The starting design is an 81-residue helical minibinder that rests against helices and loops of its target, the tRNA threonylcarbamoyladenosine biosynthesis protein TsaE from Paracoccaceae. All structures and binding effects described here are computed, not measured.

Target sequence: MSAAPFSRTVDLAGPEATDALAQLIEPLLRPGDVLLLDGPVGAGKSHFARALIRARHGAETEVPSPTFTLVQTYGADGDEIWHSDLYRLSQPDEIVELGLEDAFTTAIALVEWPDRLGSLTPEGALTLAFRSTRDGESRTVTLTGNAGWATRLKPLLETLP

Starting design: MSYEEYMALPYEERAREHAKKVIIARSLIIRGWIRMALELIEKIKRGEASEEDFEELELALEEASSNMEKLIKKIRAYRRM

Predicted complex (target, then binder):
Amino acid sequence: MSAAPFSRTVDLAGPEATDALAQLIEPLLRPGDVLLLDGPVGAGKSHFARALIRARHGAETEVPSPTFTLVQTYGADGDEIWHSDLYRLSQPDEIVELGLEDAFTTAIALVEWPDRLGSLTPEGALTLAFRSTRDGESRTVTLTGNAGWATRLKPLLETLP
Amino acid sequence: MSYEEYMALPYEERAREHAKKVIIARSLIIRGWIRMALELIEKIKRGEASEEDFEELELALEEASSNMEKLIKKIRAYRRM
Repeated sequence: MSAAPFSRTVDLAGPEATDALAQLIEPLLRPGDVLLLDGPVGAGKSHFARALIRARHGAETEVPSPTFTLVQTYGADGDEIWHSDLYRLSQPDEIVELGLEDAFTTAIALVEWPDRLGSLTPEGALTLAFRSTRDGESRTVTLTGNAGWATRLKPLLETLP
Repeated sequence: MSYEEYMALPYEERAREHAKKVIIARSLIIRGWIRMALELIEKIKRGEASEEDFEELELALEEASSNMEKLIKKIRAYRRM
């Protein structure tokens, strides 16, 4: 039984490090994967999501903030990314009405402000907890997931310094 | 190239640089899967491999293969830029 939880903190010296991390994670993702992007305003969540979407769908992809729409989708059937920002979520049943819960099994989901999911939080999600340093010049991200993610992320971890 | 220098590039040139970075990143992930596969093959040669090791070998090879197909597509797109 290899069910040990996984946790790893990565230092992100600048926005290019956030881009690089997103570019390394993107090839590891499949439909049904959920990334929970946790952290305060300005900690890098949206930058990471945008970089990941662009790694998959191209540098020219416009990635508007889903703060007011709650959800934006990218790609086509079998290769969709759903980018959601739940900061303005009014009621939990909106998650179902927007199709986001179904997306947790059919697409790659990037969820900002994931505490708002409550009991709808997928058990197998990967959490990325973003934090800023007090001087504001750099960020950290802590990756947390189950044993399945520990295996899936091995190629990434071998690439990190 | 600094982030500031990168962001100052004309749009077309920035798109080419982004595409190169994506190609490099996916190549590094493929290398990781292949390294895992090679390590597991050495365990098999030594007679030390478990059933879980064979399952992990299959995963590593499937992931490397799928990513190579996608990498080839990205390289072809880059060549057309």

The binder's second helix supplies most of the interface. Its I29 sits in a nonpolar patch formed by target L24, P27, L28, P155 and L156, with binder W33 a turn away. Binder R26 forms a salt bridge with target E26, and on the third helix E56 and E63 pair with target K154 and R30, respectively. Each mutant is built from and compared with the best design so far, called the template.

Q: If the binder carried E63->W and K70->R, would its binding to the target get stronger?

A: No, it is predicted to weaken greatly, and the template stays. On the third helix, E63 pairs with target R30, while K70 lies near the similarly charged target R56. Tryptophan gives up the salt bridge, and arginine keeps the possible repulsion. The mutant cannot be placed reliably on the target, so its new contacts are unknown, and neither mutation can be blamed alone.

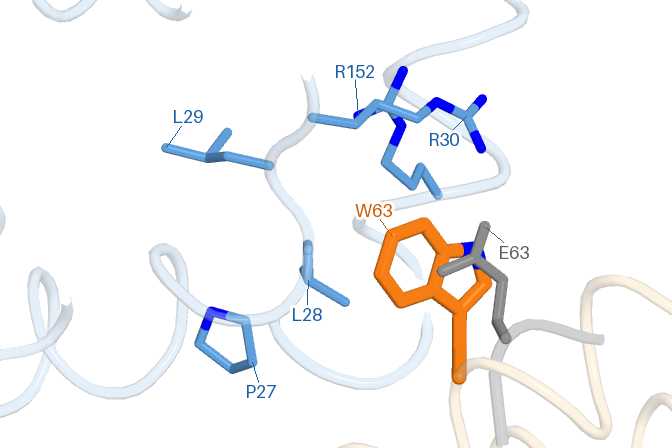
Binder E63->W is shown near target P27, R30 and R152, with the old side chain gray, the new one orange and target residues blue. These views use one predicted model apiece and draw its polar contacts as dashes; some don't hold up in repeat predictions, and the text doesn't count them.

Q: Would you keep the mutant with Y11->K and N67->L, or drop it?

A: Keep it; predicted binding improves greatly, and it becomes the template. On the second helix, K11 lies against target E60 as the tyrosine did, and its positive charge may suit that acidic neighbour. On the third, L67 replaces a hydrogen bond to the backbone of target P27 with nonpolar contact to the same proline. Elsewhere, binder R26 takes over from K74 in bonding to the backbone of target A55, and binder V22 loses touch with target Q23. Either mutation, or both, could account for the gain.

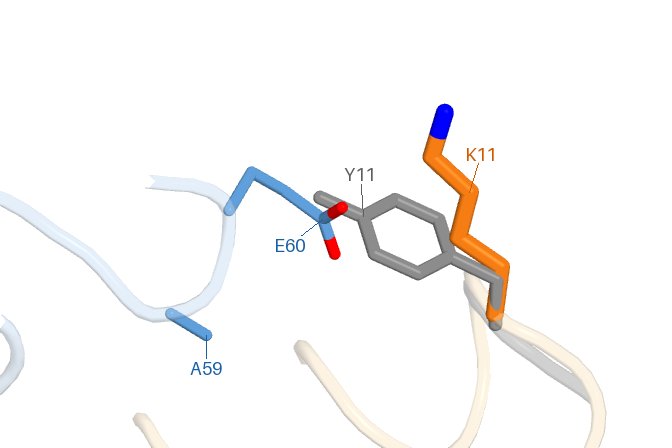
Binder Y11->K is shown beside target A59 and E60.

Q: Does S66->Y reduce how well the binder holds onto the target?

A: No, the modelled hold is about the same, and the template keeps S66. Neither serine nor tyrosine makes a lasting target contact from this third-helix position, which probably explains the indifference. Binder R26 loses its hydrogen bond to the backbone of target A55 at no evident cost.

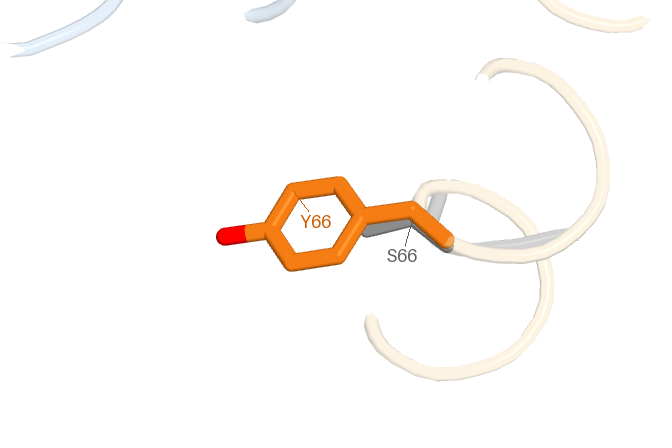
Binder S66->Y is shown with no target residue near enough to draw.

Q: Should the mutant with A15->L and L67->F be considered a downgrade from the template?

A: Yes, it is a large predicted downgrade and is dropped. A15, on the second helix, only grazes target loop residues A59 and E60, while binder L67 rests on target P27. Both replacements add bulk and might crowd these sites, but the mutant has no dependable bound arrangement to show whether either does.

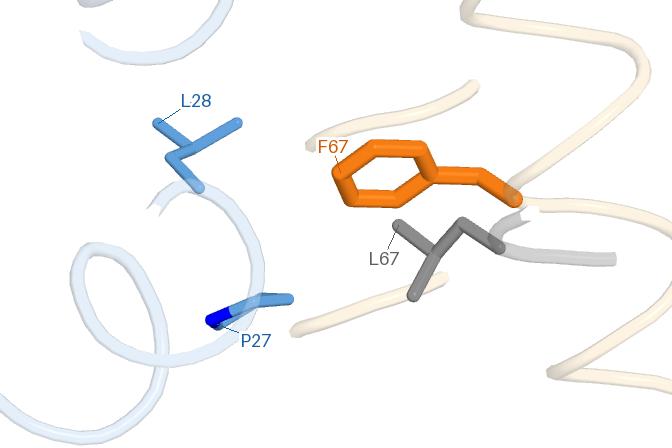
Binder L67->F is shown beside target P27 and L28.

Q: How do R26->Q and I29->W alter the way the binder recognises the target?

A: Predicted recognition worsens sharply, so the template stands. Glutamine lacks the charge with which R26 pairs with target E26, and tryptophan may be too large for the nonpolar patch that I29 occupies. Both explanations are inferences, since the mutations come together and no convincing complex emerges.

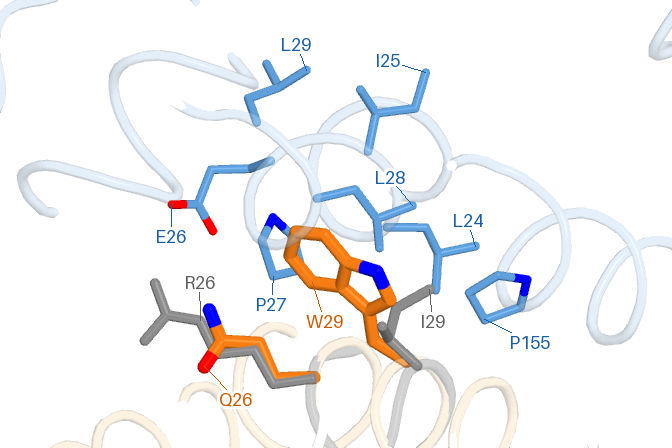
Binder R26->Q and I29->W are overlaid on the template's pose, near target L24, E26, P27, L28 and P155.

Q: If the binder carried W33->L, would it bind more strongly?

A: No, binding is expected to be far weaker, and W33 stays. In the template, its broad ring lies against target L28 and P155. With leucine, the binder has no trustworthy placement. This lone substitution shows that a nonpolar side chain is not enough here; leucine probably lacks the reach and flat surface to span both target residues.

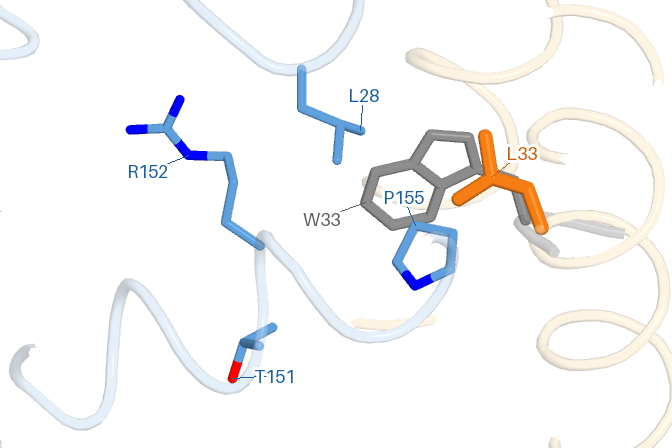
Binder W33->L is overlaid on the template's pose, near target L28, T151, R152 and P155.

Q: Would you keep the K21->R mutant or drop it?

A: Keep it; computed binding improves, and R21 joins the template. This second-helix position lies at the edge of the interface, where lysine and arginine alike only brush target Q23. Arginine retains the positive charge and offers more hydrogen-bond donors, but no new interaction appears, so the contacts leave the gain unexplained.

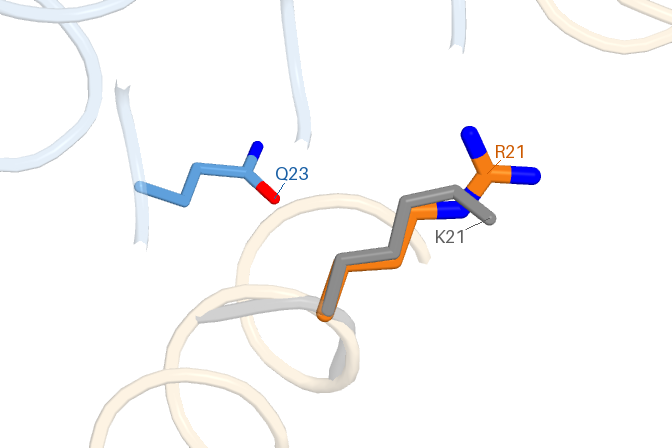
Binder K21->R is shown beside target Q23.

Q: Do A15->E and E56->R loosen the binder's hold on the target?

A: Yes, the predicted hold is much reduced, and neither is kept. Binder A15 lies close to target E60, and binder E56 forms a salt bridge with target K154. The mutations would put acid beside acid at one site and base beside base at the other. Repulsion is a plausible cause, though the mutant's position is too uncertain to confirm it.

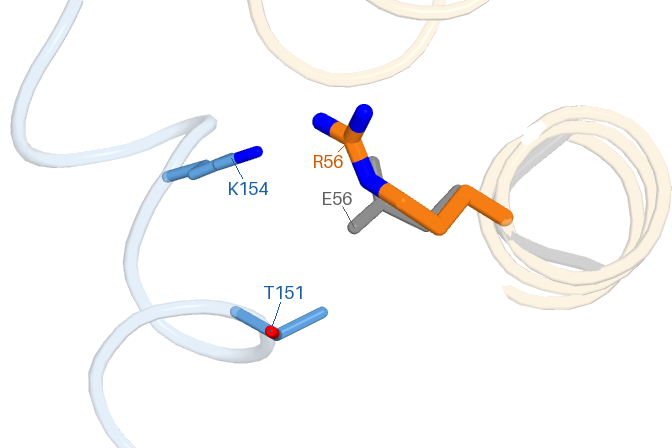
Binder E56->R is overlaid on the template's pose, near target T151 and K154.

Q: Is the mutant with I29->A and E56->Y a downgrade from the template?

A: Yes, the predicted downgrade is severe, and the template is unchanged. Alanine is probably too short to cover the leucines and prolines that I29 touches, and tyrosine cannot replace the salt bridge to target K154. No reliable bound structure results, and the two effects cannot be separated.

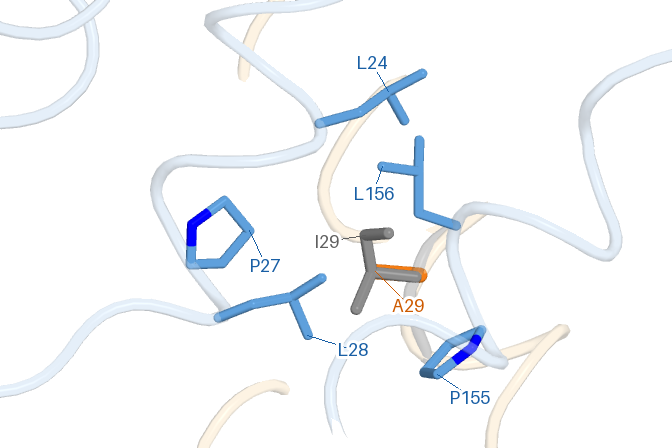
Binder I29->A is overlaid on the template's pose, among target L24, P27, L28, P155 and L156.

Q: How do S66->Y and L67->N change recognition of the target?

A: Modelled recognition improves, and this mutant becomes the template. Y66 lightly touches target R30, where serine had no steady partner. N67 trades leucine's packing for the original hydrogen bond to the backbone of target P27. Binder V22 regains target Q23, binder K74 bonds to the backbone of target R56, and binder R26 releases target A55.

Because S66->Y alone made little difference earlier, the gain may come from asparagine or from the combination. That also suggests Y11->K drove the improvement it shared with N67->L, although it is not tested alone.

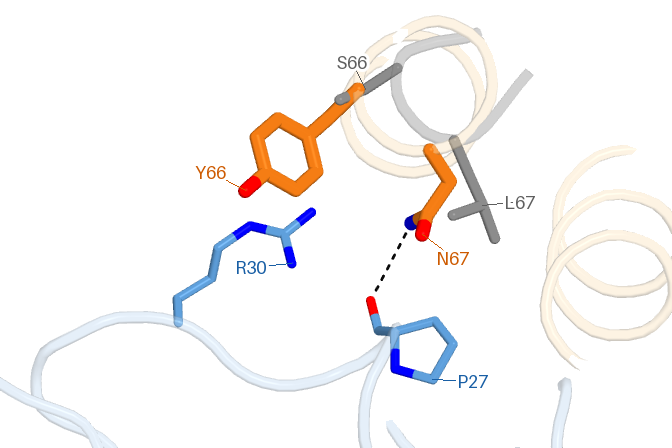
Binder S66->Y and L67->N are shown beside target P27 and R30.

Q: If the binder carried K74->R, would binding get stronger?

A: No, predicted binding stays about the same, and K74 remains. From the third helix, lysine donates a hydrogen bond to the backbone of target R56, while arginine reaches the backbones of both A55 and R56. The extra bonding brings no clear benefit, perhaps because it merely replaces bonds to water.

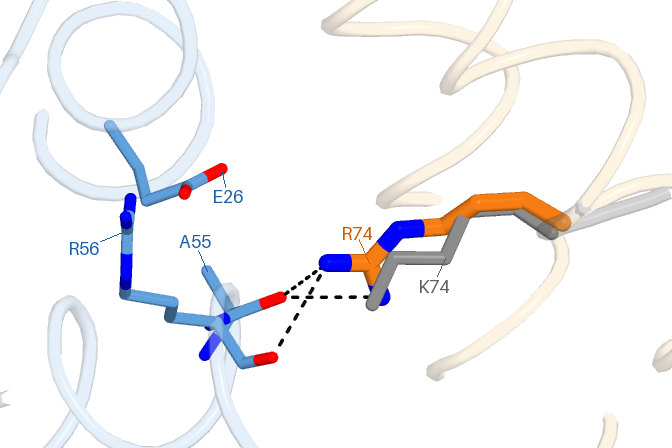
Binder K74->R is shown near target E26, A55 and R56.

Q: Would you keep or drop the mutant with V22->L and Y66->R?

A: Drop it; predicted binding suffers. On the second helix, L22 meets target Q23 and A55 just as valine does. R66 gains a hydrogen bond to the backbone of target P27, but brings a positive charge near target R30, which tyrosine only skims. Binder H18 also loses target R54, and binder K74 loses its bond to target R56. Repulsion at position 66 or a shift caused by the larger leucine could be responsible.

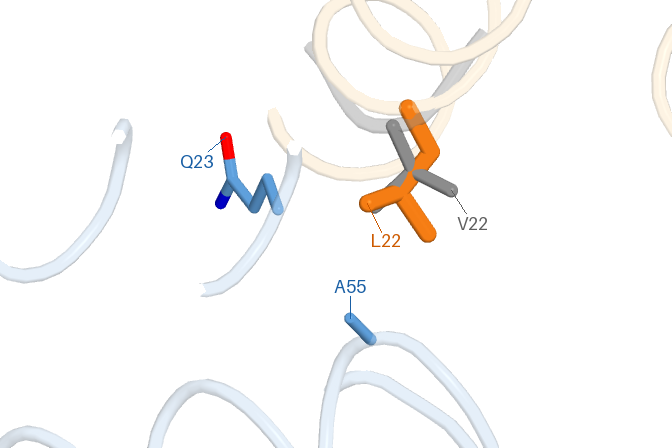
Binder V22->L is shown beside target Q23 and A55.

Q: Do I29->V and N67->I reduce the binder's grip?

A: Yes, the computed grip weakens, and the template stays. Valine, one carbon smaller than isoleucine, still touches target L24, P27 and L28 but no longer reaches P155 or L156. I67 leans on target P27 without asparagine's hydrogen bond. Binder K70 gains a salt bridge to target E26 and binder R26 a bond to the backbone of target A55, while binder K74 loses its bond to target R56. Poorer coverage of the nonpolar patch is a likely cause, though position 67 may contribute.

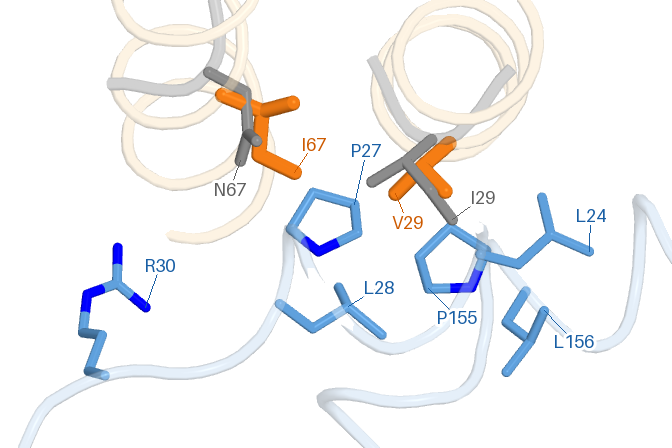
Binder I29->V and N67->I are shown with target L24, P27, L28, R30, P155 and L156.

Q: Should the mutant with A15->E and W33->F count as a downgrade?

A: Yes, it is predicted to be one and is set aside. F33 retains tryptophan's contacts with target L28 and P155 but loses R152. E15 puts a negative charge near target E60, which alanine only grazed. Binder K11 loses contact with E60, while binder M36 picks up target P155. Either mutation may do the harm. Still, this mutant keeps a defined interface where W33->L did not, suggesting that an aromatic ring partly stands in for tryptophan.

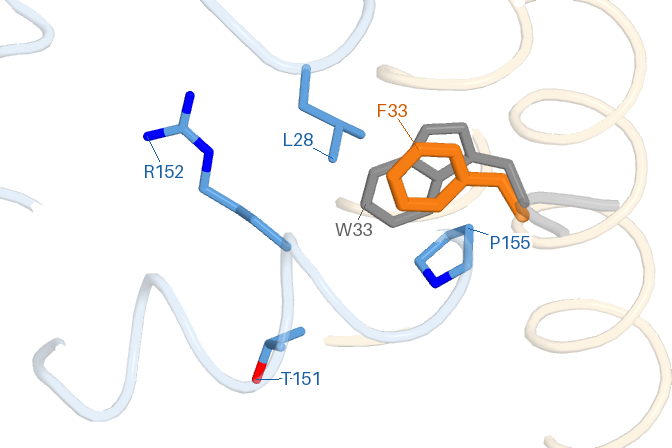
Binder W33->F is shown near target L28, T151, R152 and P155.

Q: How do R26->T and G32->I affect the way the binder recognises the target?

A: Recognition is predicted to become far worse, and neither is carried forward. Threonine loses arginine's salt bridge to target E26 and scarcely reaches P27. Further along the second helix, I32 presses against target P155, where glycine only skirted P155 and E158. Binder R35 gains a salt bridge to target E158, but binder L28 loses target L24 and binder I29 loses target L156. The new contacts apparently cannot make up for the lost charge pair and disturbed central packing.

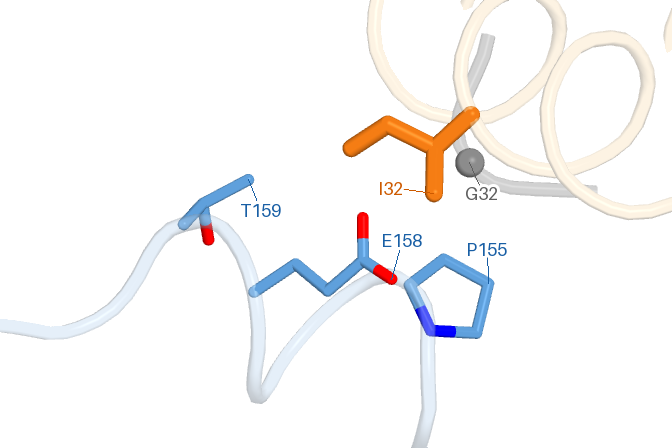
Binder G32->I is shown beside target P155, E158 and T159.

The best design of the series carries Y11->K, K21->R and S66->Y, with asparagine restored at position 67. It is predicted to bind far better than the starting design, and its interface is modelled with confidence.

Final design: MSYEEYMALPKEERAREHAKRVIIARSLIIRGWIRMALELIEKIKRGEASEEDFEELELALEEASYNMEKLIKKIRAYRRM

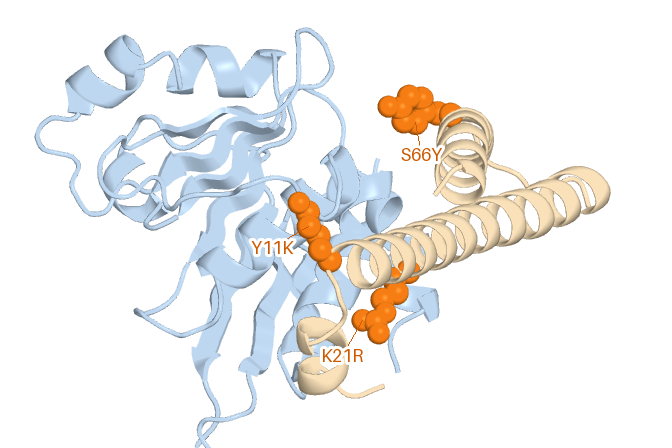
The whole final complex is shown with the target pale blue, the binder pale orange and the side chains that differ from the start as orange spheres.

The predictions favor a binder that covers the target's leucine and proline patch with closely fitting nonpolar side chains: isoleucine at position 29 and tryptophan at 33, supported by binder V22, A25, L28 and M36. The evidence is most direct for W33, since I29 changes only alongside other mutations. Around this centre, they favor complementary charges, with binder R26, E56 and E63 facing target E26, K154 and R30. Every mutant that replaces one of these three fares far worse, although each also carries a second mutation.

At the rim, the favored combination is K11, R21, Y66 and a backbone-bonding N67, with either lysine or arginine at 74. The predictions argue against shrinking the side chains at 29 and 33 or enlarging the one at 29. More tentatively, they discourage extra bulk at 15, 22 or 32, a large ring at 67, an acid at 15 near target E60, and a base at 66 near target R30.